The target is a putative nucleic-acid-binding protein from Pseudomonadota.

Target sequence: MIGLDTNVLIRYIVQDDELQARLASDLIENQCSTENPAFINEITLCEIVWVLKRAYRYDKTVILTILKQLLSISEVCISSRTAAWAAYSDYEIGNADFSDYFIARINKKAGCPFTFTFDKKACQNGNFKLLSS

Starting minibinder sequence: QSPGDLAARAFVVLLEQVEDPEEKEKKIRTYLKAHKNSLAAIERLLKKAREEGASEESIEMLKSFKEELQ

In silico complex, binder last:
């Protein structure tokens, strides 16, 4: 099992660099399998969403489609996949960043009944509580 | 679904966000150059474009690339 960083995955998904996209495609499509998967951690998953939103300026609908497909690949092992799917659903209906929802779902799985935040948009989600005076 | 299907489907969804036809063409050319088998790559793109309900403009542009590669 080998790890993938954000840039390798962005090149694979966006295909905007001929050489690096070819190398990423060969690695993921020909050298990874369900039995010997590539590994993506929680940090990398959040970074992918951030890069697509901020650097590539893709809208939320496009980002949701990409994220759903990433979470569906069996040749890729995603750390905390169940929490990532729950965060995907929260992100679909919510107004905060994907990473906010993923943090809260990871915390909930660790036994936290809620996550404190200063982000009022995140607090529309029942996994958060607003920290105030 | 396979990783190749993921990449093709993701690319089609991103392509539909592009408004400028000249920019669409550039992105398709870059995508095809990133694959060893360009004909298989364009056929996969067309399949996913139809499944995603891509615009007729995008489908016709992909068809023209397929004709060029044959």
């Amino acid at each position: 099992m080998i790890g993938l960083d954000t840039n390798v995955l962005i090149r694979y998904i966006v295909q905007d660099d001929e050489l690096q996209a070819r190398l990423a495609s060969d690695l993921i499509e020909n050298q990874c399998s369900t039995e010997n998967p590539a590994f993506i951690n929680e940090i990398t998953l959040c970074e992918i969403v951030w890069v697509l939103k901020r650097a590539y300026r893709y809208d939320k609908t496009v980002i949701l489609t990409i994220l759903k497909q990433l979470l569906s690949i069996s040749e890729v092992c995603i750390s905390s996949r169940t929490a990532a799917w729950a965060a995907y659903s929260d992100y679909e209906i919510g107004n905060a960043d994907f990473s906010d929802y993923f943090i809260a779902r990871i915390n909930k799985k660790a036994g936290c009944p809620f996550t404190f935040t200063f982000d009022k948009k995140a607090c529309q989600n029942g996994n958060f509580k607003l920290l105030s005076s | 679904q396979s990783p190749g299907d993921l990449a093709a489907r993701a690319f089609v969804v991103l392509l539909e966000q592009v408004e400028d036809p000249e920019e669409k063409e550039k992105k398709i050319r870059t995508y095809l150059k990133a694959h060893k088998n360009s004909l298989a790559a364009i056929e996969r793109l067309l399949k996913k474009a139809r499944e995603e309900g891509a615009s007729e403009e995008s489908i016709e542009m992909l068809k023209s690339f397929k004709e060029e590669l044959q």

All structures and outcomes here are computed predictions, and none has been confirmed by experiment.

## Trial 1: Phe11 and Tyr31

Editing the binder's phenylalanine 11 to alanine (helix 1) and tyrosine 31 to phenylalanine (helix 2) leaves computed binding about the same. Neither version docks reliably, so there are no contacts to compare. The starting design remains the template, the best design so far and the basis for further edits.

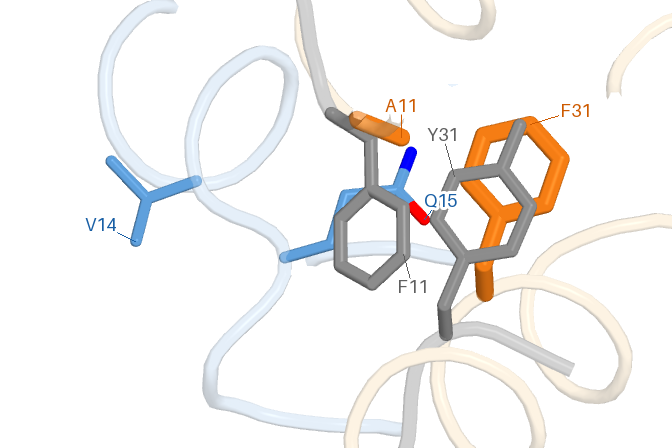
Phenylalanine 11 to alanine and tyrosine 31 to phenylalanine, with old side chains gray, new ones orange, and target Val14 and Gln15 blue. Each close-up shows one of several predicted models, with close polar atoms joined by dashes; the description keeps to bonds found in a majority of the models.

## Trial 2: Pro3 and Leu6

Proline 3 to isoleucine and leucine 6 to threonine, both in helix 1, make no appreciable predicted difference. The binder's placement is still uncertain, and neither edit is kept.

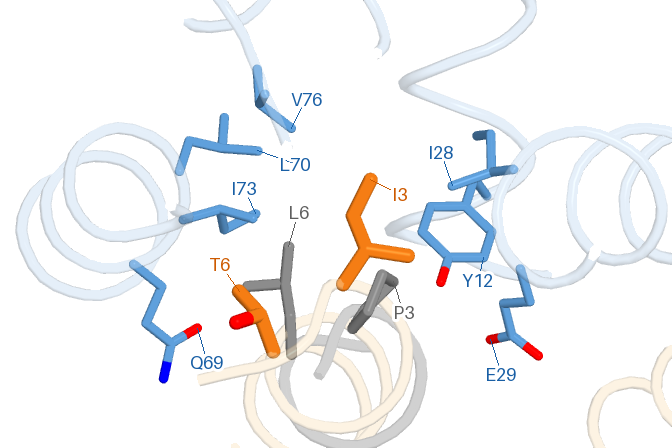
Proline 3 to isoleucine and leucine 6 to threonine, with target Tyr12, Ile28 and Ile73.

## Trial 3: Leu6 and Ala10

Leucine 6 to phenylalanine and alanine 10 to serine bring a large predicted gain. The binder now docks with confidence, its Phe6 ring lying against the target's largely hydrophobic patch of Tyr12, Ile13, Ile66, Gln69, Leu70 and Ile73. Ser10 only grazes target Ile13 and Ile66. Covering that patch plausibly helps, although the two edits cannot be separated. Both enter the template.

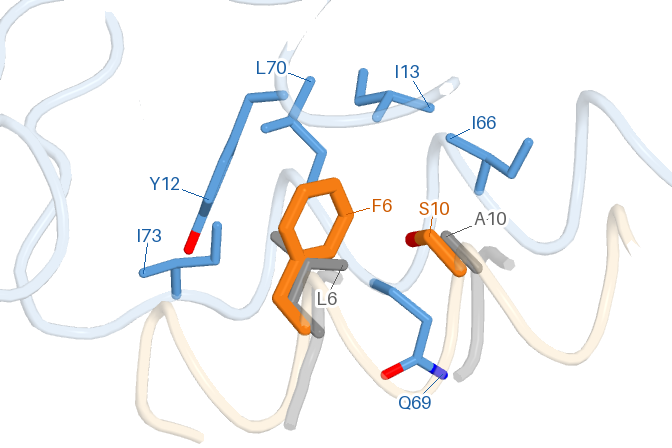
Leucine 6 to phenylalanine and alanine 10 to serine, with target Tyr12, Ile13, Ile66 and Ile73.

## Trial 4: Pro3, Gln17 and Lys36

Proline 3 to asparagine, glutamine 17 to phenylalanine and lysine 36 to tyrosine are strongly disfavored by the calculation. In the template, Pro3 rests against target Ile28, Ile73 and Glu75, Gln17 meets target Tyr58 and Val62, and the loop residue Lys36 brushes target Asp26. The variant cannot be placed reliably, which leaves the cause unclear.

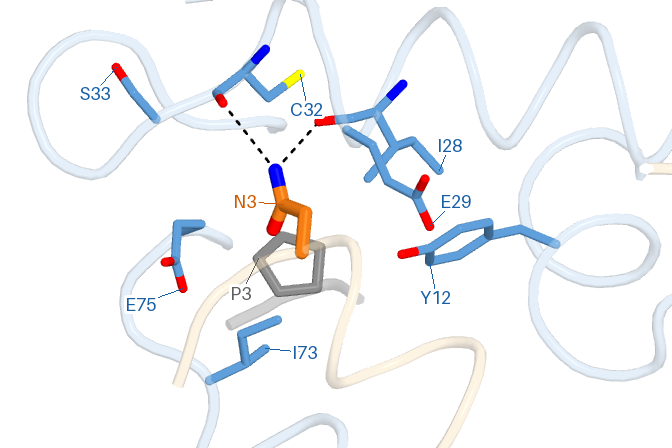
Proline 3 to asparagine, with target Tyr12, Ile28, Ile73 and Glu75.

## Trial 5: Phe6 and Thr30

With phenylalanine 6 to tyrosine and threonine 30 to glutamate, computed binding drops sharply, and no dependable pose remains. The added hydroxyl may suit the hydrophobic patch poorly. Thr30 sits against target Glu18, so a glutamate there could also be repelled.

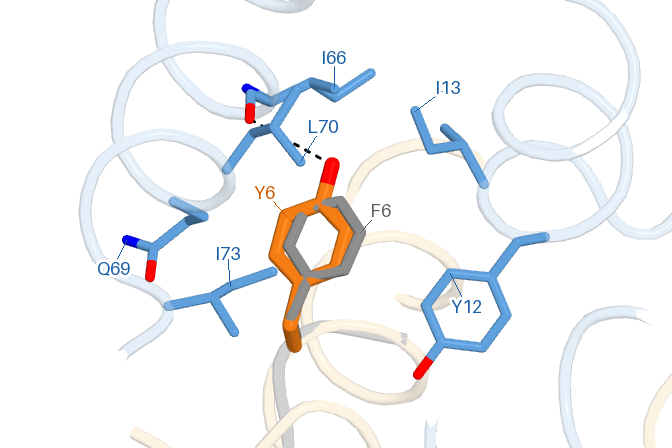
Phenylalanine 6 to tyrosine, with target Ile13, Ile66 and Leu70.

## Trial 6: Pro3 and Leu14

Proline 3 to leucine and leucine 14 to valine give a large predicted loss. Leu3 keeps proline's contacts and adds others. Further along helix 1, the shorter Val14 still reaches target Val14 and Tyr58 but loses Ile13 and Ile66. This thinner hydrophobic packing may outweigh the contacts gained elsewhere.

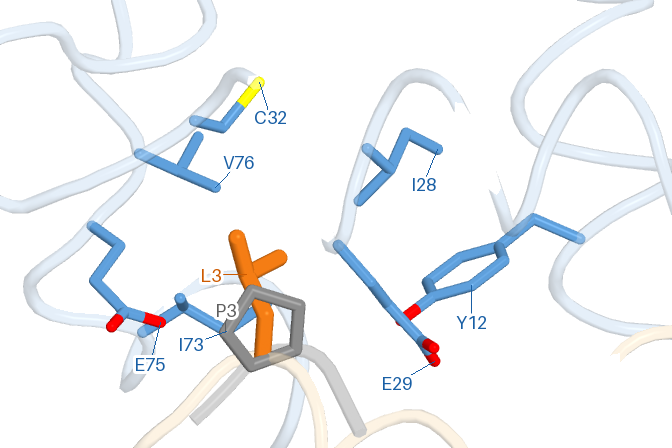
Proline 3 to leucine, with target Tyr12, Ile28, Cys32 and Glu75.

## Trial 7: Pro3 and Phe6

After proline 3 to arginine and phenylalanine 6 to leucine, computed binding goes down. Arg3 trades proline's contacts for a hydrogen bond to the backbone of target Glu29, and Leu6 misses target Ile13, Ile66 and Leu70. The binder's Gln1 also loses hydrogen bonds to target Gln69 and Ser72, suggesting a looser N-terminus.

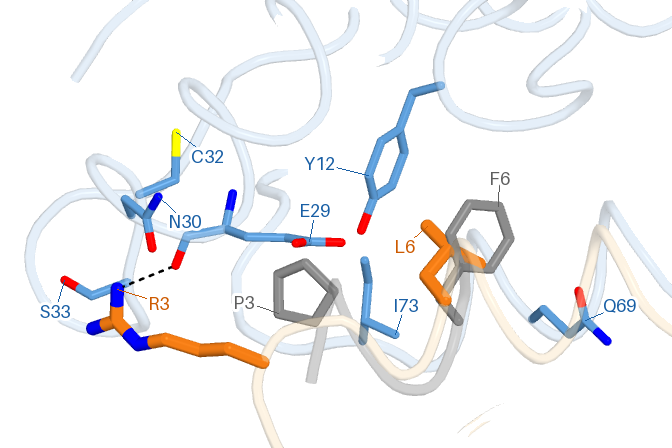
Proline 3 to arginine and phenylalanine 6 to leucine, with target Tyr12, Glu29, Gln69 and Ile73.

## Trial 8: Gln1 and Val13

Glutamine 1 to methionine and valine 13 to aspartate are heavily disfavored by the calculation. Gln1 hydrogen-bonds to target Gln69, Ser72 and Ser74, whereas Met1 merely leans on Gln69. Asp13 replaces valine's packing against target Thr65 with a charge that makes only glancing contacts. Either change could be costly.

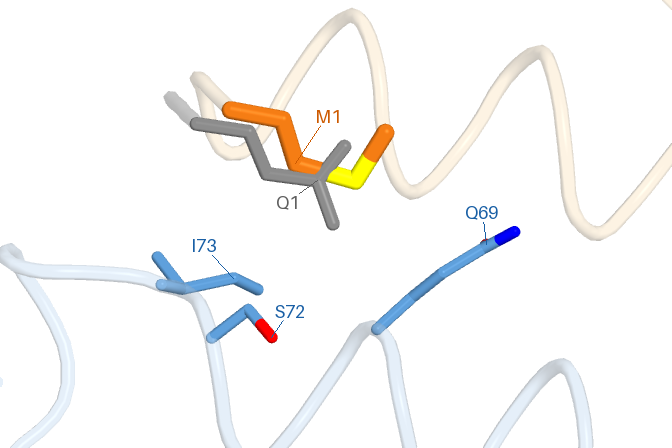
Glutamine 1 to methionine, with target Gln69, Ser72 and Ile73.

## Trial 9: Leu14 and Lys66

Leucine 14 to phenylalanine and lysine 66 to tyrosine produce a predicted loss. Of leucine's four target partners, the ring keeps only Tyr58, and Gln1 loses hydrogen bonds too. Binder position 66, in helix 4, makes no lasting contact in either form, so a poor fit at position 14 seems the likelier cause.

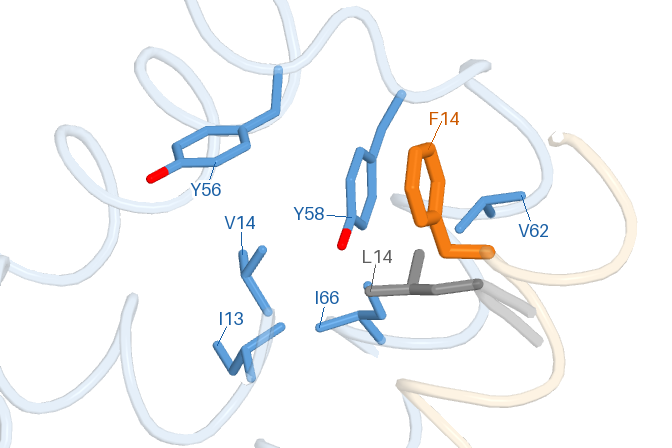
Leucine 14 to phenylalanine, with target Ile13, Val14, Tyr58 and Ile66.

## Trial 10: Gly4 and Ala34

Glycine 4 to asparagine and alanine 34 to glutamate send computed binding far down. Asn4 settles against target Glu29, which glycine hardly reaches, while Glu34 in helix 2 retains alanine's contacts with target Ala21 and Arg22. Binder Phe11 and Lys33 lose some packing, but the contacts do not explain so large a drop.

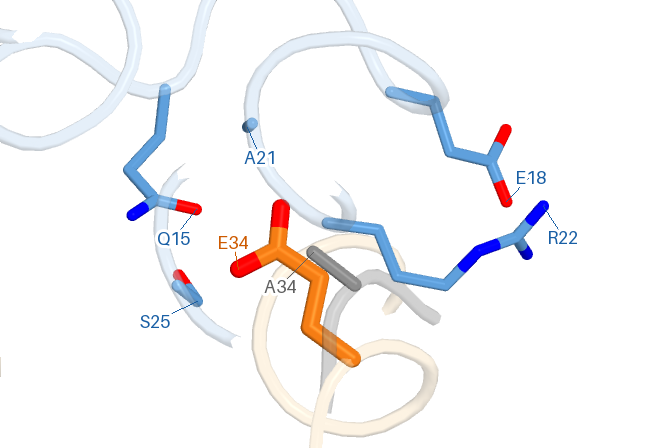
Alanine 34 to glutamate, with target Glu18, Ala21 and Arg22.

## Trial 11: Ala7 and Ala34

Alanine 7 to arginine, paired with alanine 34 to glutamate, is about neutral in the calculation. Arg7 keeps the contact with target Tyr12 and adds hydrogen bonds to Gln15 and Ser25, while Glu34 lies near the like-charged target Glu18. These effects may cancel, and the template stays as it is.

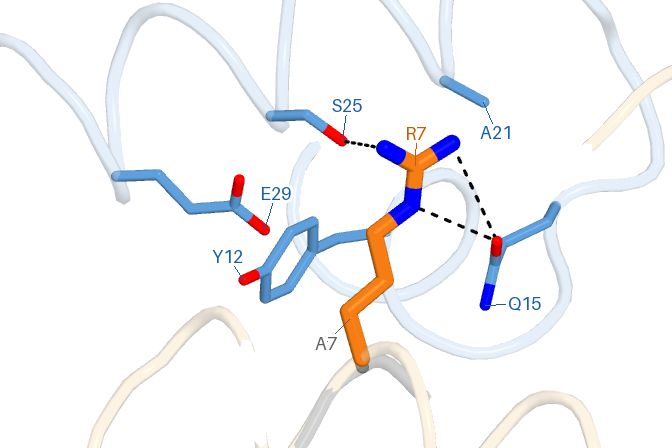
Alanine 7 to arginine, with target Tyr12, Gln15 and Ser25.

## Trial 12: Lys33 and Ala34

Lysine 33 to threonine and alanine 34 to leucine are disfavored by the calculation. Thr33 swaps packing against target Glu18 for a hydrogen bond, and Leu34 finds no partners beyond alanine's. Removing a positive charge near Glu18 may matter, as may Phe11's lost contact with target Gln15.

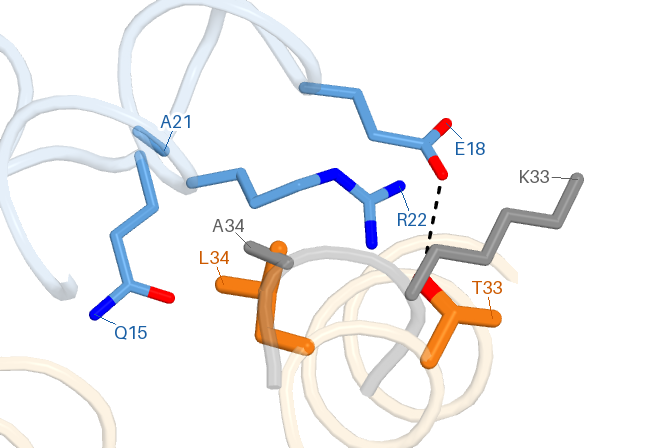
Lysine 33 to threonine and alanine 34 to leucine, with target Glu18, Ala21 and Arg22.

## Trial 13: Phe6, Lys33 and Lys36

Phenylalanine 6 to methionine, lysine 33 to methionine and lysine 36 to tyrosine lead to a steep predicted loss. Met33 stays against target Glu18 and Tyr36 meets target Arg22. However, Met6 covers less of the hydrophobic patch and Gln1 loses its bonds to the target backbone, which may again loosen the N-terminus.

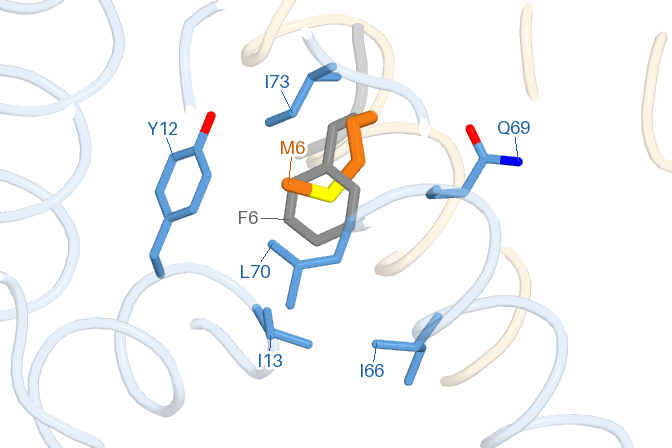
Phenylalanine 6 to methionine, with target Tyr12, Gln69 and Ile73.

## Trial 14: Phe6 and Gln17

With phenylalanine 6 to alanine and glutamine 17 to valine, computed binding is essentially unchanged, and the template stands. Ala6 touches only target Gln69 and Ile73, and Val17 loses target Tyr58, though Val13 gains target Val62. The contacts do not explain this tolerance, which shows that a large side chain at position 6 is not always needed.

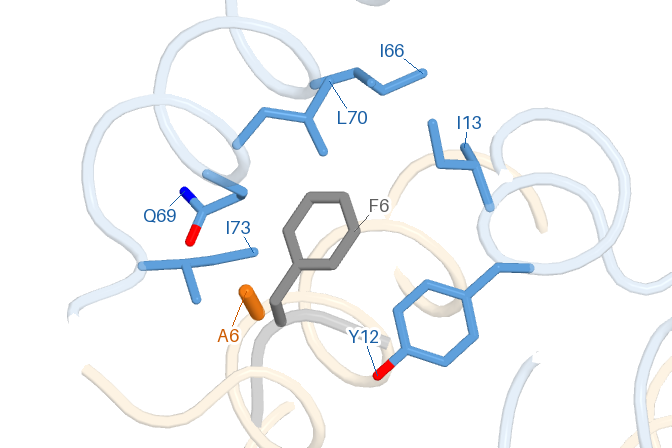
Phenylalanine 6 to alanine, with target Tyr12, Gln69 and Ile73.

## Trial 15: Phe6 and Ala34

Phenylalanine 6 to leucine and alanine 34 to leucine are strongly disfavored by the calculation. Both original residues lie against the target, but the variant has no trustworthy pose to compare. Each edit also appears in an earlier predicted loss, so neither can be singled out.

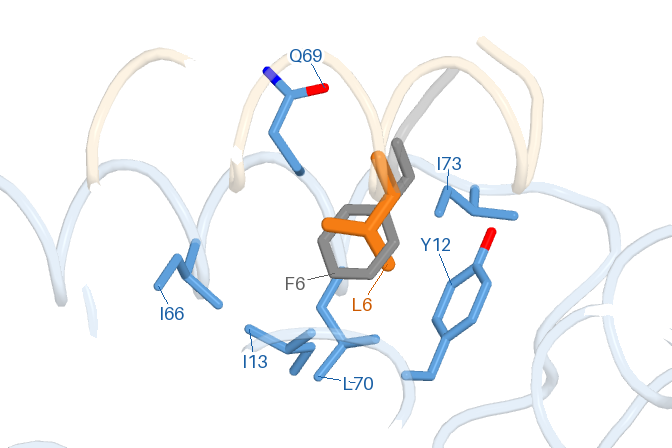
Phenylalanine 6 to leucine, with target Ile13, Ile66 and Leu70.

## Trial 16: Phe6, His35 and Lys36

Phenylalanine 6 to tyrosine, histidine 35 to phenylalanine and lysine 36 to arginine greatly lower computed binding. In the loop, Phe35 rests on target Ser25 and Glu29, and Arg36 forms a salt bridge with target Asp26. These additions apparently cannot offset the N-terminal losses: Tyr6 retains only target Gln69 and Ile73, and Gln1 gives up hydrogen bonds.

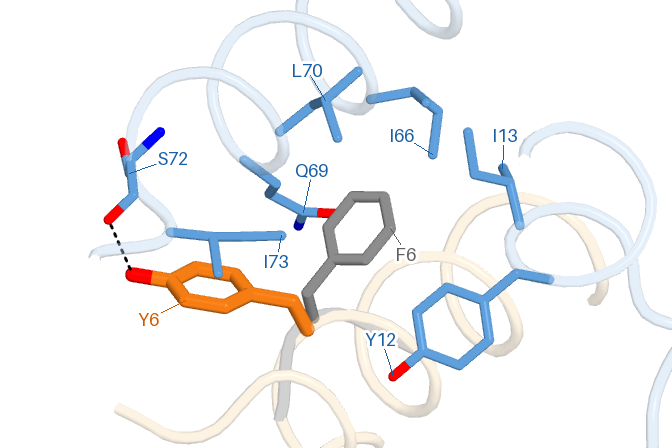
Phenylalanine 6 to tyrosine, with target Gln69, Ser72 and Ile73.

## Trial 17: Pro3 and His35

Proline 3 to alanine and histidine 35 to arginine yield a predicted gain. Ala3 sheds proline's packing, but its backbone hydrogen-bonds to target Glu75 as well as Tyr12, perhaps because alanine has the amide hydrogen that proline lacks. Where His35 only skims the surface, Arg35 hydrogen-bonds to target Ser25 and forms a salt bridge with Glu29. Either edit may contribute, and both join the template.

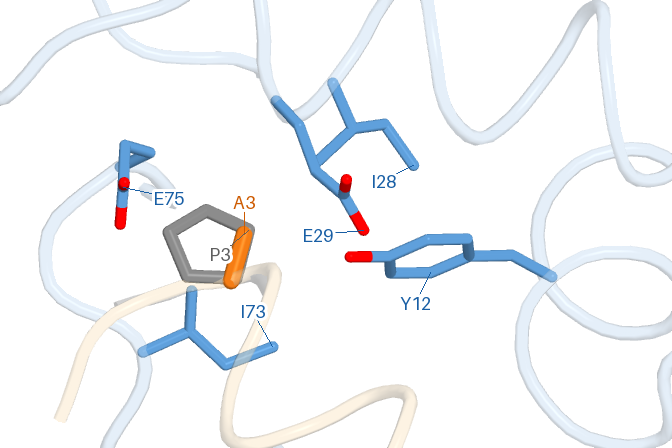
Proline 3 to alanine, with target Tyr12 and Glu75.

## Trial 18: Thr30, Tyr31 and Lys36

Threonine 30 to isoleucine, tyrosine 31 to phenylalanine and lysine 36 to proline are favored by the calculation. Ile30 reaches target Asp16 in addition to Glu18, Phe31 stays on target Gln15, and Pro36 forfeits the template's salt bridge to target Asp26. Meanwhile Lys33 gains a salt bridge with target Glu18, and Arg35 a hydrogen bond to target Gln15, suggesting that helix 2 seats better. All three edits are carried forward.

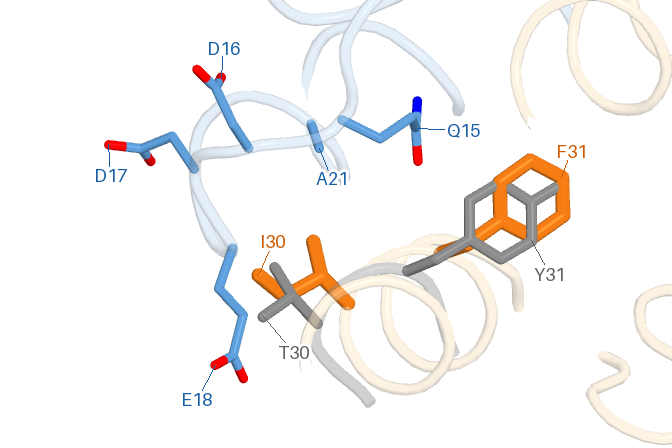
Threonine 30 to isoleucine and tyrosine 31 to phenylalanine, with target Gln15, Asp16 and Glu18.

## Trial 19: Gly4 and Ala40

Glycine 4 to alanine and alanine 40 to lysine leave computed binding about level. Ala4 makes firmer contact with target Glu29 to no evident benefit, and position 40, in helix 3, has no consistent target partner either way. Neither edit is kept.

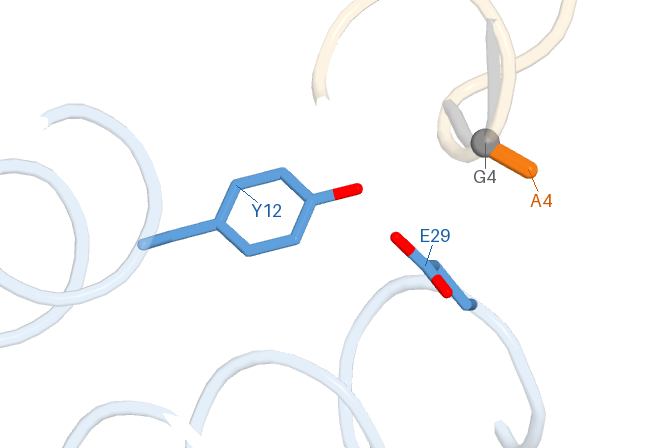
Glycine 4 to alanine, with target Tyr12 and Glu29.

## What the predictions favor

The best design is the template from trial 18, a large predicted gain over the start that combines the edits of trials 3, 17 and 18.

Final sequence: QSAGDFAARSFVVLLEQVEDPEEKEKKIRIFLKARPNSLAAIERLLKKAREEGASEESIEMLKSFKEELQ

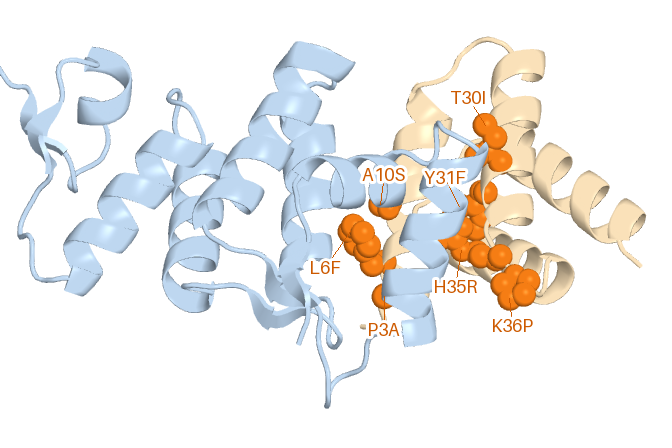
The final complex, with the target pale blue, the binder pale orange and side chains that differ from the start as orange spheres.

At the binder's N-terminus, the predictions favor hydrogen bonding: Gln1 to target Gln69, Ser72 and Ser74, and the backbone of Ala3 to target Tyr12 and Glu75. Along helix 1, they favor Phe6 on the hydrophobic patch and Leu14 against target Ile13, Val14, Tyr58 and Ile66, supported by Val13 and Gln17. In helix 2 and the following loop, they favor nonpolar Ile30 and Phe31, a small Ala34, and positive charges at 33 and 35 facing target Glu18 and Glu29.

What to avoid is less certain, because every trial combines edits. Predicted losses accompany tyrosine, leucine or methionine replacing Phe6, although alanine is tolerated in one pairing. They also accompany valine or phenylalanine at 14, leucine at 34, an uncharged residue at 33, an acidic one at 13 or 30, and changes that strip several hydrogen bonds from Gln1.